Target, a DUF1579 domain-containing protein from Chloroflexota: MSVPTSLQVAVGTWSGTNQLFLPGEPTRETESALTVALVAKGKFCIIAYTWAFKGEPQDGLMVIGYNEEQVVIAWIDSWHMGDQMMQCEGQVDTNGAIVVRGSYKVEGHPDWGWRMVVAPTSDALRIEMYNVTPDGQEMLGVAATYGR

Starting minibinder: MMTREELIEFIEKILESAKAGKHFYLFPVFYLLYESGFKDIGVEVRSKYQFDDRDEQIAALEKLLEILEEV

Computed backbone of the complex, before any changes:
Amino acid sequence: MSVPTSLQVAVGTWSGTNQLFLPGEPTRETESALTVALVAKGKFCIIAYTWAFKGEPQDGLMVIGYNEEQVVIAWIDSWHMGDQMMQCEGQVDTNGAIVVRGSYKVEGHPDWGWRMVVAPTSDALRIEMYNVTPDGQEMLGVAATYGR
Amino acid sequence: MMTREELIEFIEKILESAKAGKHFYLFPVFYLLYESGFKDIGVEVRSKYQFDDRDEQIAALEKLLEILEEV
């Protein structure tokens, strides 16, 4: 099983911005550094990135691979996830973008969804993340763009 | 859309779970607060707290409850 070709060509270091969208607040934007690397003898890809919230440094990590026919992202982030890990599953689309979904528990409420898009090209890399209400309404939470 | 009493019960459950070591997710709390007509409370609390560690997250939830219970 091999890492998606779009990620293989994205190996290296990137710089750009991370935008955070919170309800009722202006968009927050910070500088972000991102590294794409192959690991485990090329069977998996990691994406490691930095950002900040109100001046406090934050970081995150995605581990990307396959479980049978599905692309899988295991994701951690110092701010979004606290001490939790999220597993998201999905597909690589016809443009090479990785599109995955996961869910999370909300105490006393139906589960909420989380959708991620990782879209590398030869000279640009974009990450989008969405909160999804139990009713299926998608709301952009993160948009990050990188160049090299 | 939730009533004020329903929001209090919701936040109390999340707070109890958070104090027991469970992570809570920020977005649903503030989304539901805003959709239920309590945006001014949510904006005030978000302006005072960083939300990047558990103690601040718990304090923010406690502040939300304090304000919501003041009627």

Nothing here has been assayed: all structures and binding effects are a model's predictions.

## Mutant 1

Problem: What does R to I at position 46, in the binder's helix 3, do?

Solution: The mutant is predicted to bind far better and becomes the current lead. I46 gives up the salt bridge to target E25 but still rests against L22 and E25. Binder F30 now reaches target P23, and binder V43 reaches G24 and E25, suggesting that a compact nonpolar side chain lets this loop fit more closely.

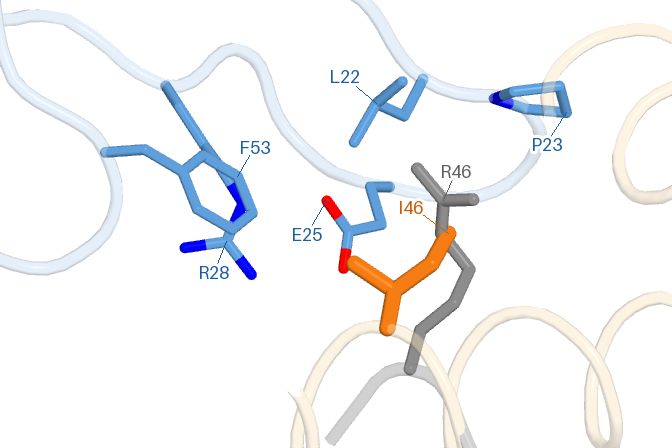
R to I at position 46 near target L22 and E25, with old side chains gray, new ones orange and target residues blue. Only one of the repeated predictions is pictured each time, with dashes for its possible hydrogen bonds; the text follows the consensus of the predictions, so the two can differ.

## Mutant 2

Problem: What follows from I to K at position 46 with F to I at loop position 51?

Solution: Predicted binding is worse, so both are dropped. K46 restores the salt bridge to target E25 but loses L22, while I51 loses the packing F51 had against target F53 and W79. Either loss could outweigh the charge pair.

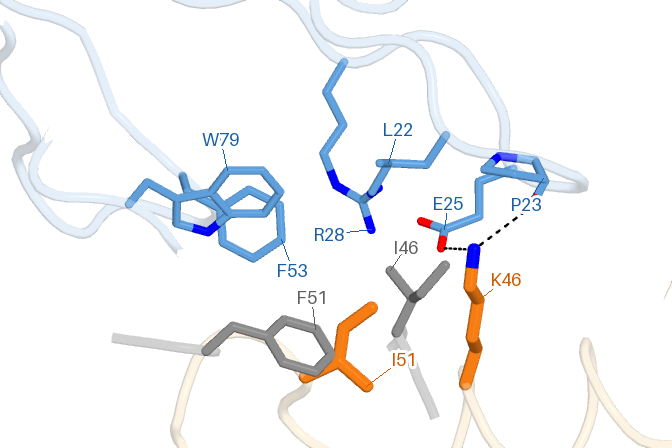
I to K at position 46 and F to I at position 51, near target E25 and W79.

## Mutant 3

Problem: How do K to E at position 13, I to D at position 14 and F to D at position 27 fare?

Solution: Together they are predicted to bind worse and are discarded. In helix 1, E13 gains a hydrogen bond to target H109, and D14 loses a marginal contact. In helix 2, D27 hydrogen-bonds to target N131 but loses the ring's contacts with P23, W112 and M139, plausibly the main cost.

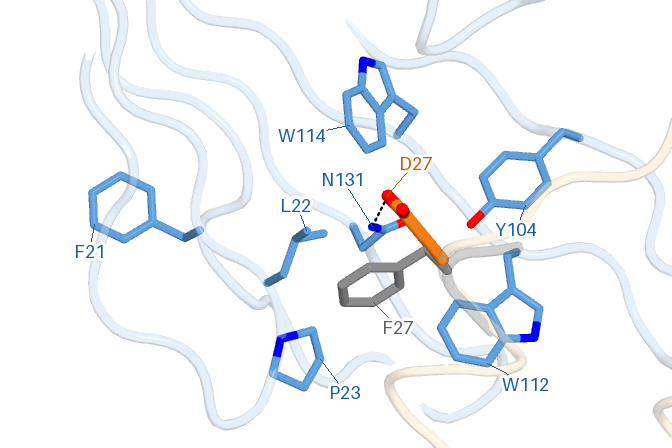
F to D at position 27, near target W112 and N131.

## Mutant 4

Problem: What about K to P at position 39, in helix 3, with D to P at loop position 52?

Solution: Predicted binding is essentially unchanged, and the current lead stays. Neither proline holds a target contact. K39 only grazed target G24, and losing D52's hydrogen bond to target Q58 may be offset by removing its repulsion with E56.

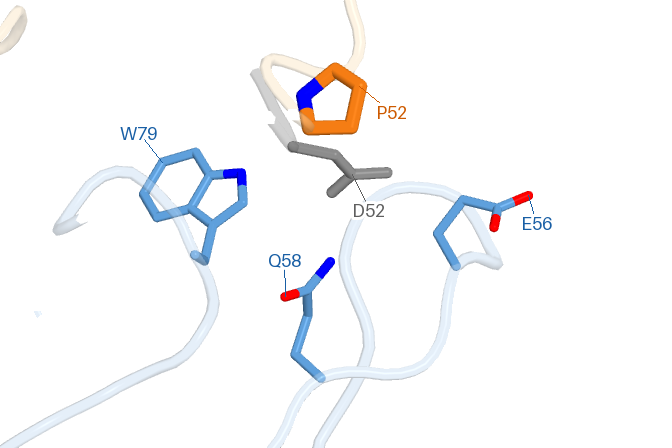
D to P at position 52, near target E56 and Q58.

## Mutant 5

Problem: What is the effect of F to A at position 30, in helix 2?

Solution: This mutant is predicted to bind far worse and is set aside. Both side chains touch target P23, so the contacts alone do not explain the drop. The ring may cover that proline more fully or support the binder's fold.

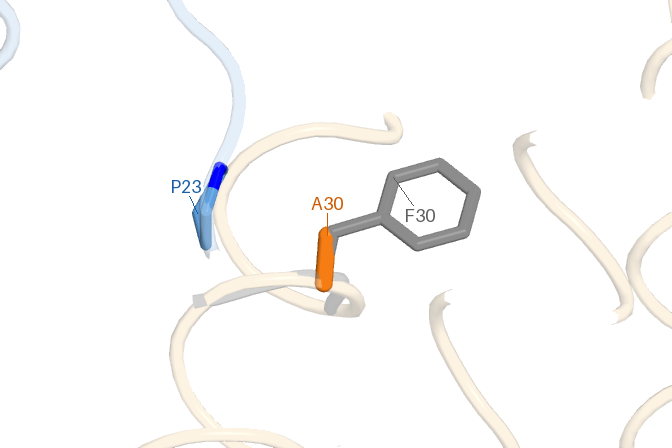
F to A at position 30, beside target P23.

## Mutant 6

Problem: How does Y to N at position 31 combine with V to N at position 43?

Solution: The pair is predicted to bind worse and is not kept. In helix 2, N31 still touches target W112 and M139 but loses T133 and the hydrogen bond to Q137, probably through shorter reach. In helix 3, N43 trades packing against target G24 and E25 for a hydrogen bond to G24's backbone.

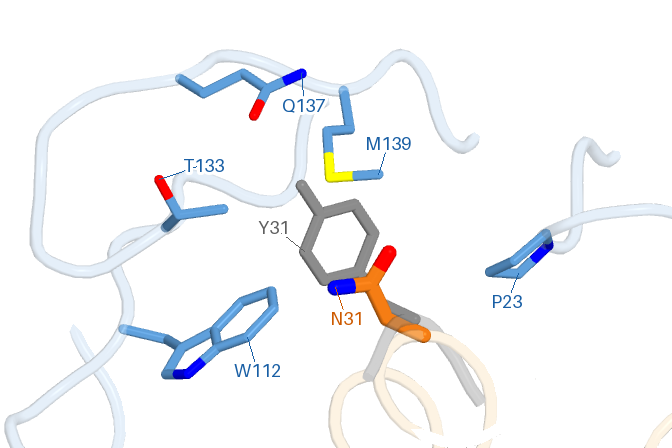
Y to N at position 31, near target W112, Q137 and M139.

## Mutant 7

Problem: What happens with P to D at position 28, in helix 2?

Solution: Predicted binding is far worse, and P28 stays. The proline nestles against target Y104, V106 and W112, whereas the mutant cannot be placed reliably on the target. Burying a charge in this nonpolar patch is probably costly.

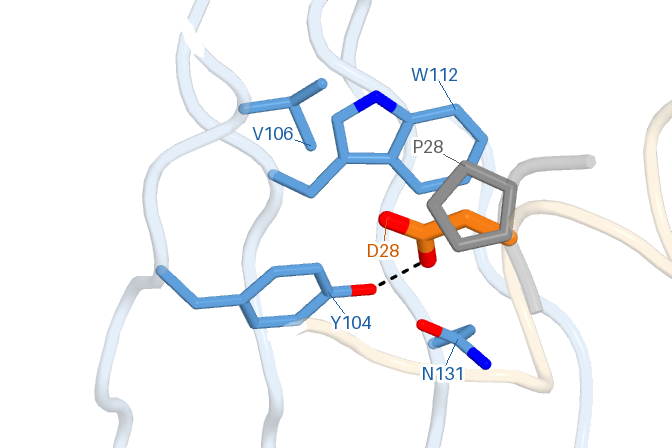
P to D at position 28, near target Y104, V106 and W112.

## Mutant 8

Problem: What comes of Y to E at position 25, K to Y at position 39 and F to G at position 51?

Solution: The mutant is predicted to bind far worse and is dropped. Y39 gains contacts with target P23 and G24. In the binder's loops, however, E25 keeps target Y104 but loses M86, and G51 loses F53 and W79. Removing these rings may cost more than the new one supplies.

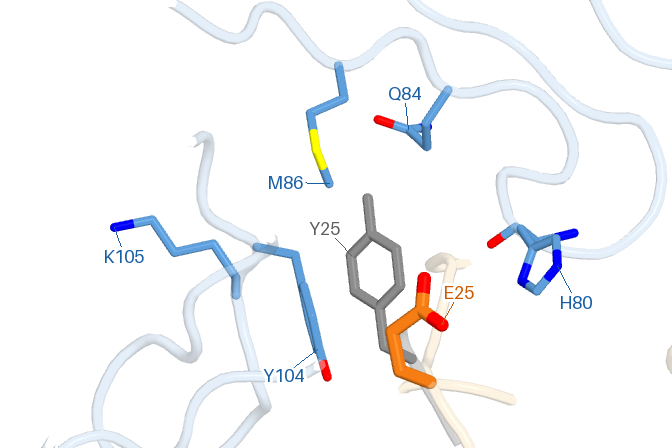
Y to E at position 25, near target M86 and Y104.

## Mutant 9

Problem: How do the loop replacements Y to S at position 25, Q to H at position 50 and F to S at position 51 fare?

Solution: They are predicted to bind far worse, leaving the current lead in place. S25 loses target M86. H50 touches target K54 but lacks glutamine's hydrogen bonds to K54 and W79. S51 hydrogen-bonds to target W79 yet loses F53. Small polar side chains may cover these surfaces poorly, though no replacement is isolated.

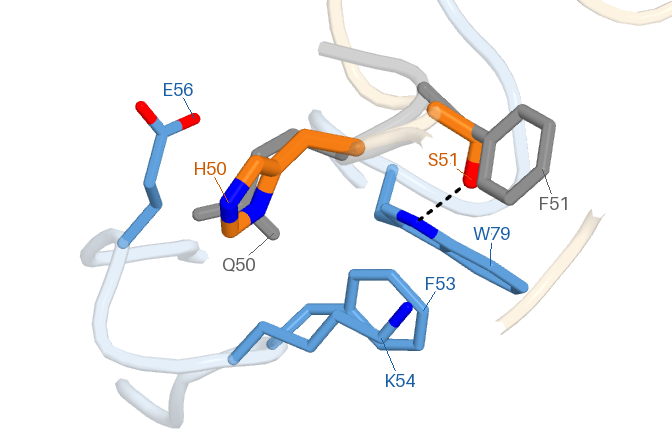
Q to H at position 50 and F to S at position 51, near target F53, K54 and W79.

## Mutant 10

Problem: What do H to N at position 23 and Y to E at position 49, both in loops, do?

Solution: Binding is predicted to worsen, so neither is kept. N23 retains target Q84 but loses M81, perhaps for lack of a ring. E49 preserves the backbone hydrogen bond to target K54, leaving its role unclear.

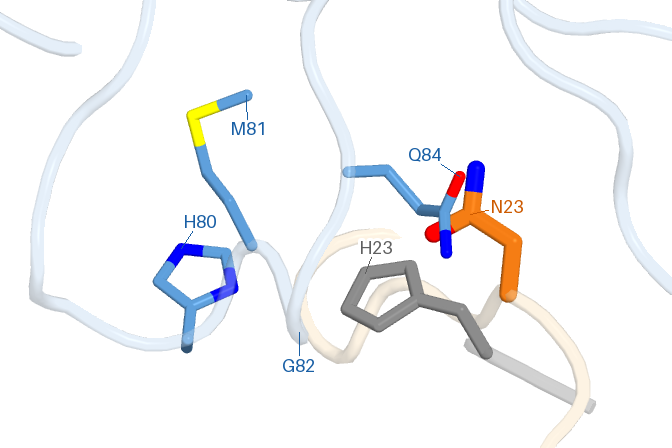
H to N at position 23, near target M81 and Q84.

## Mutant 11

Problem: What results from F to Y at position 27 and L to F at position 32, both in helix 2?

Solution: This pair is predicted to bind better and becomes the current lead. Y27 keeps phenylalanine's contacts with target P23, W112, N131 and M139. Where L32 only brushed target H109, F32 lies against H109 and W112. Added aromatic packing may help, but the two replacements cannot be separated.

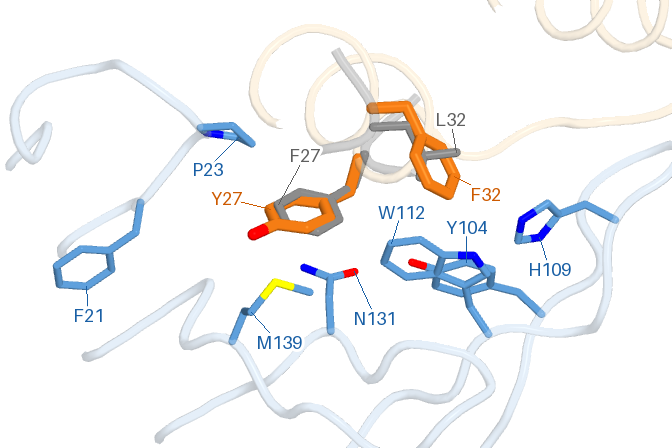
F to Y at position 27 and L to F at position 32, near target H109, W112 and N131.

## Mutant 12

Problem: What about F to L at position 10, L to F at position 26 and P to Q at position 28?

Solution: Predicted binding is far worse, and all are discarded. L10, in helix 1, loses target V106, and F26, in helix 2, loses a faint contact with H80. Q28 loses target Y104, consistent with that patch preferring compact, nonpolar proline.

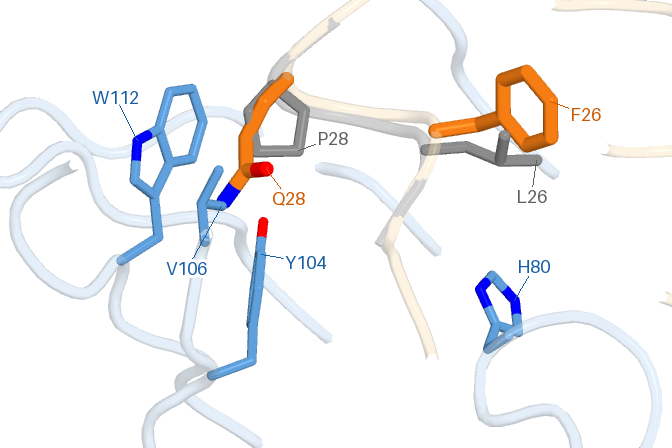
P to Q at position 28 and L to F at position 26, near target H80, Y104 and W112.

## Mutant 13

Problem: What does K to N at position 13 do?

Solution: The mutant is predicted to bind about as well, and the current lead stands. K13 skims target E107 and G108, and N13 skims only E107, so the charge seems to matter little.

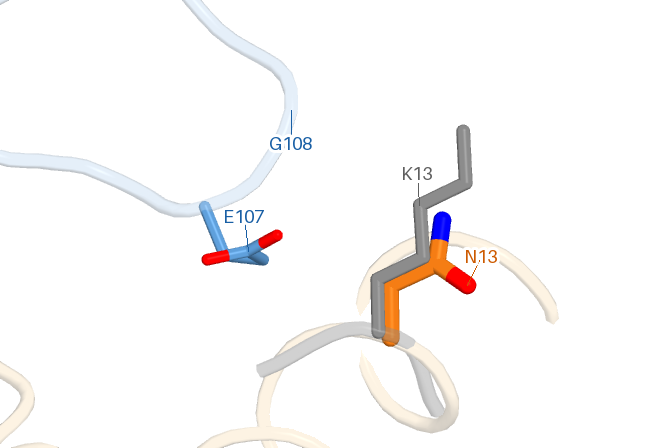
K to N at position 13, near target E107 and G108.

## Mutant 14

Problem: How does S to N at position 17, in helix 1, combine with F to L at position 51?

Solution: Predicted binding hardly moves, so the pair is not adopted. N17 preserves serine's hydrogen bond to target E107. L51 loses target F53 but keeps W79 and adds a backbone hydrogen bond to H80, possibly an even trade.

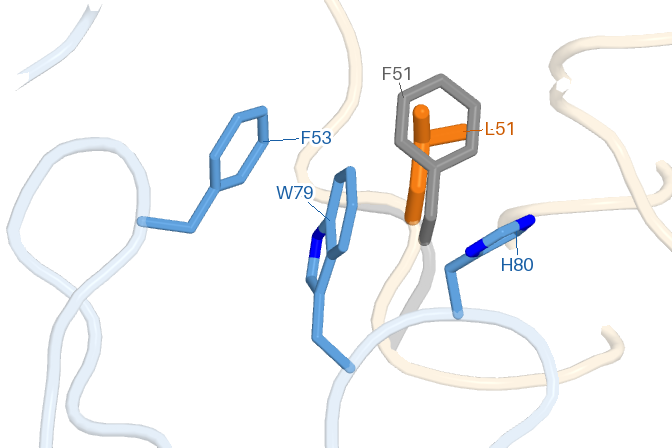
F to L at position 51, near target F53, W79 and H80.

## Mutant 15

Problem: What follows from V to S at position 43, S to E at position 47 and F to L at position 51?

Solution: The mutant is predicted to bind better and takes over as the current lead. In helix 3, S43 turns a glancing contact into a hydrogen bond with target E25, and E47 retains the backbone bond to K54. L51 keeps target W79 but loses F53. Binder H23 also gains a hydrogen bond to target D83. The new bonds may contribute, but no single replacement can be credited.

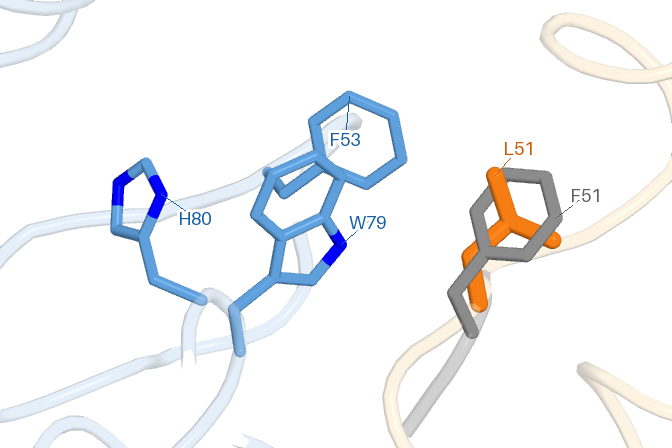
F to L at position 51, beside target F53 and W79.

## Mutant 16

Problem: What is the effect of Y to E at position 27?

Solution: It is predicted to bind worse, so Y27 remains. E27 touches only target N131, losing L22, P23, W112 and M139. As with aspartate earlier, an acid seems a poor match for this largely nonpolar pocket.

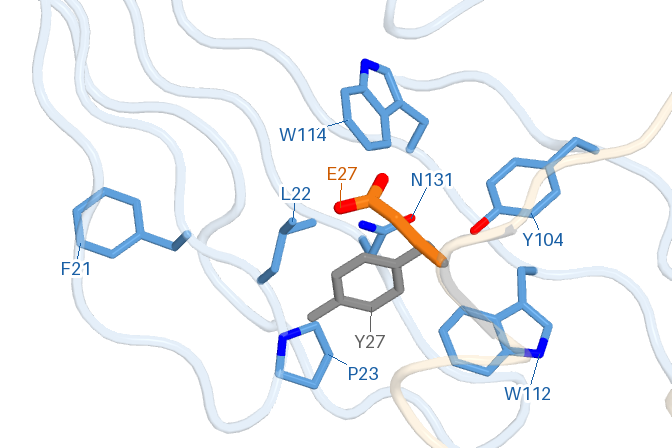
Y to E at position 27, near target L22, P23, W112 and N131.

## Mutant 17

Problem: How do Y to F at position 27, Y to L at position 31 and L to Q at position 51 fare?

Solution: Binding is predicted to be far worse, and none is kept. F27 retains tyrosine's contacts. L31 gains target P23 but loses T133 and the Q137 hydrogen bond, while polar Q51 stays against W79 and hydrogen-bonds to S78's backbone. Losing Y31 is a plausible cause, though it is not isolated.

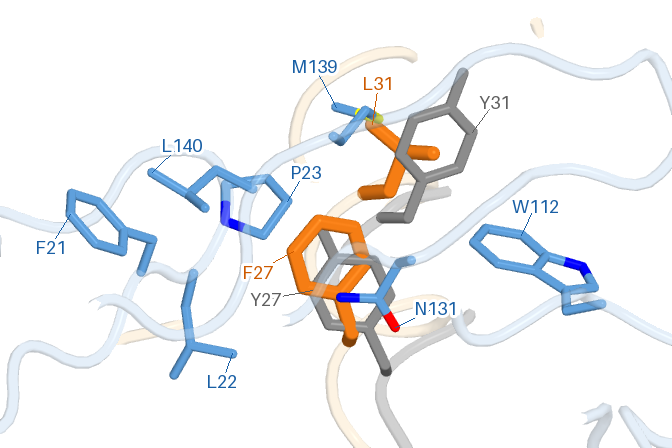
Y to F at position 27 and Y to L at position 31, near target P23, W112 and M139.

## What the predictions favor

The best design is mutant 15, which also carries the replacements from mutants 1 and 11. It is predicted to bind far better than the start.

Final sequence: MMTREELIEFIEKILESAKAGKHFYLYPVFYFLYESGFKDIGSEVIEKYQLDDRDEQIAALEKLLEILEEV

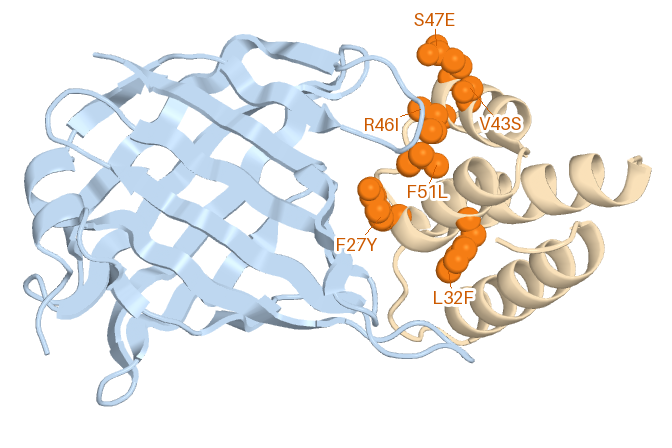
The final complex, with the target pale blue, the binder pale orange and side chains that differ from the start as orange spheres.

The predictions favor a ring-rich helix 2 against target P23, Y104, V106, W112 and M139: an aromatic at binder position 27, proline at 28 and phenylalanine at 30. They also favor isoleucine over arginine at 46, beside target L22 and E25.

Evidence from combined replacements supports binder Y25, Y31 and F32, leucine or phenylalanine at 51 against target W79, and hydrogen-bonding side chains at 23, 43 and 50. Binder position 13 appears tolerant.

The models argue against acids at binder positions 27 and 28, alanine at 30, and generally against giving up nonpolar packing to gain a salt bridge or hydrogen bond.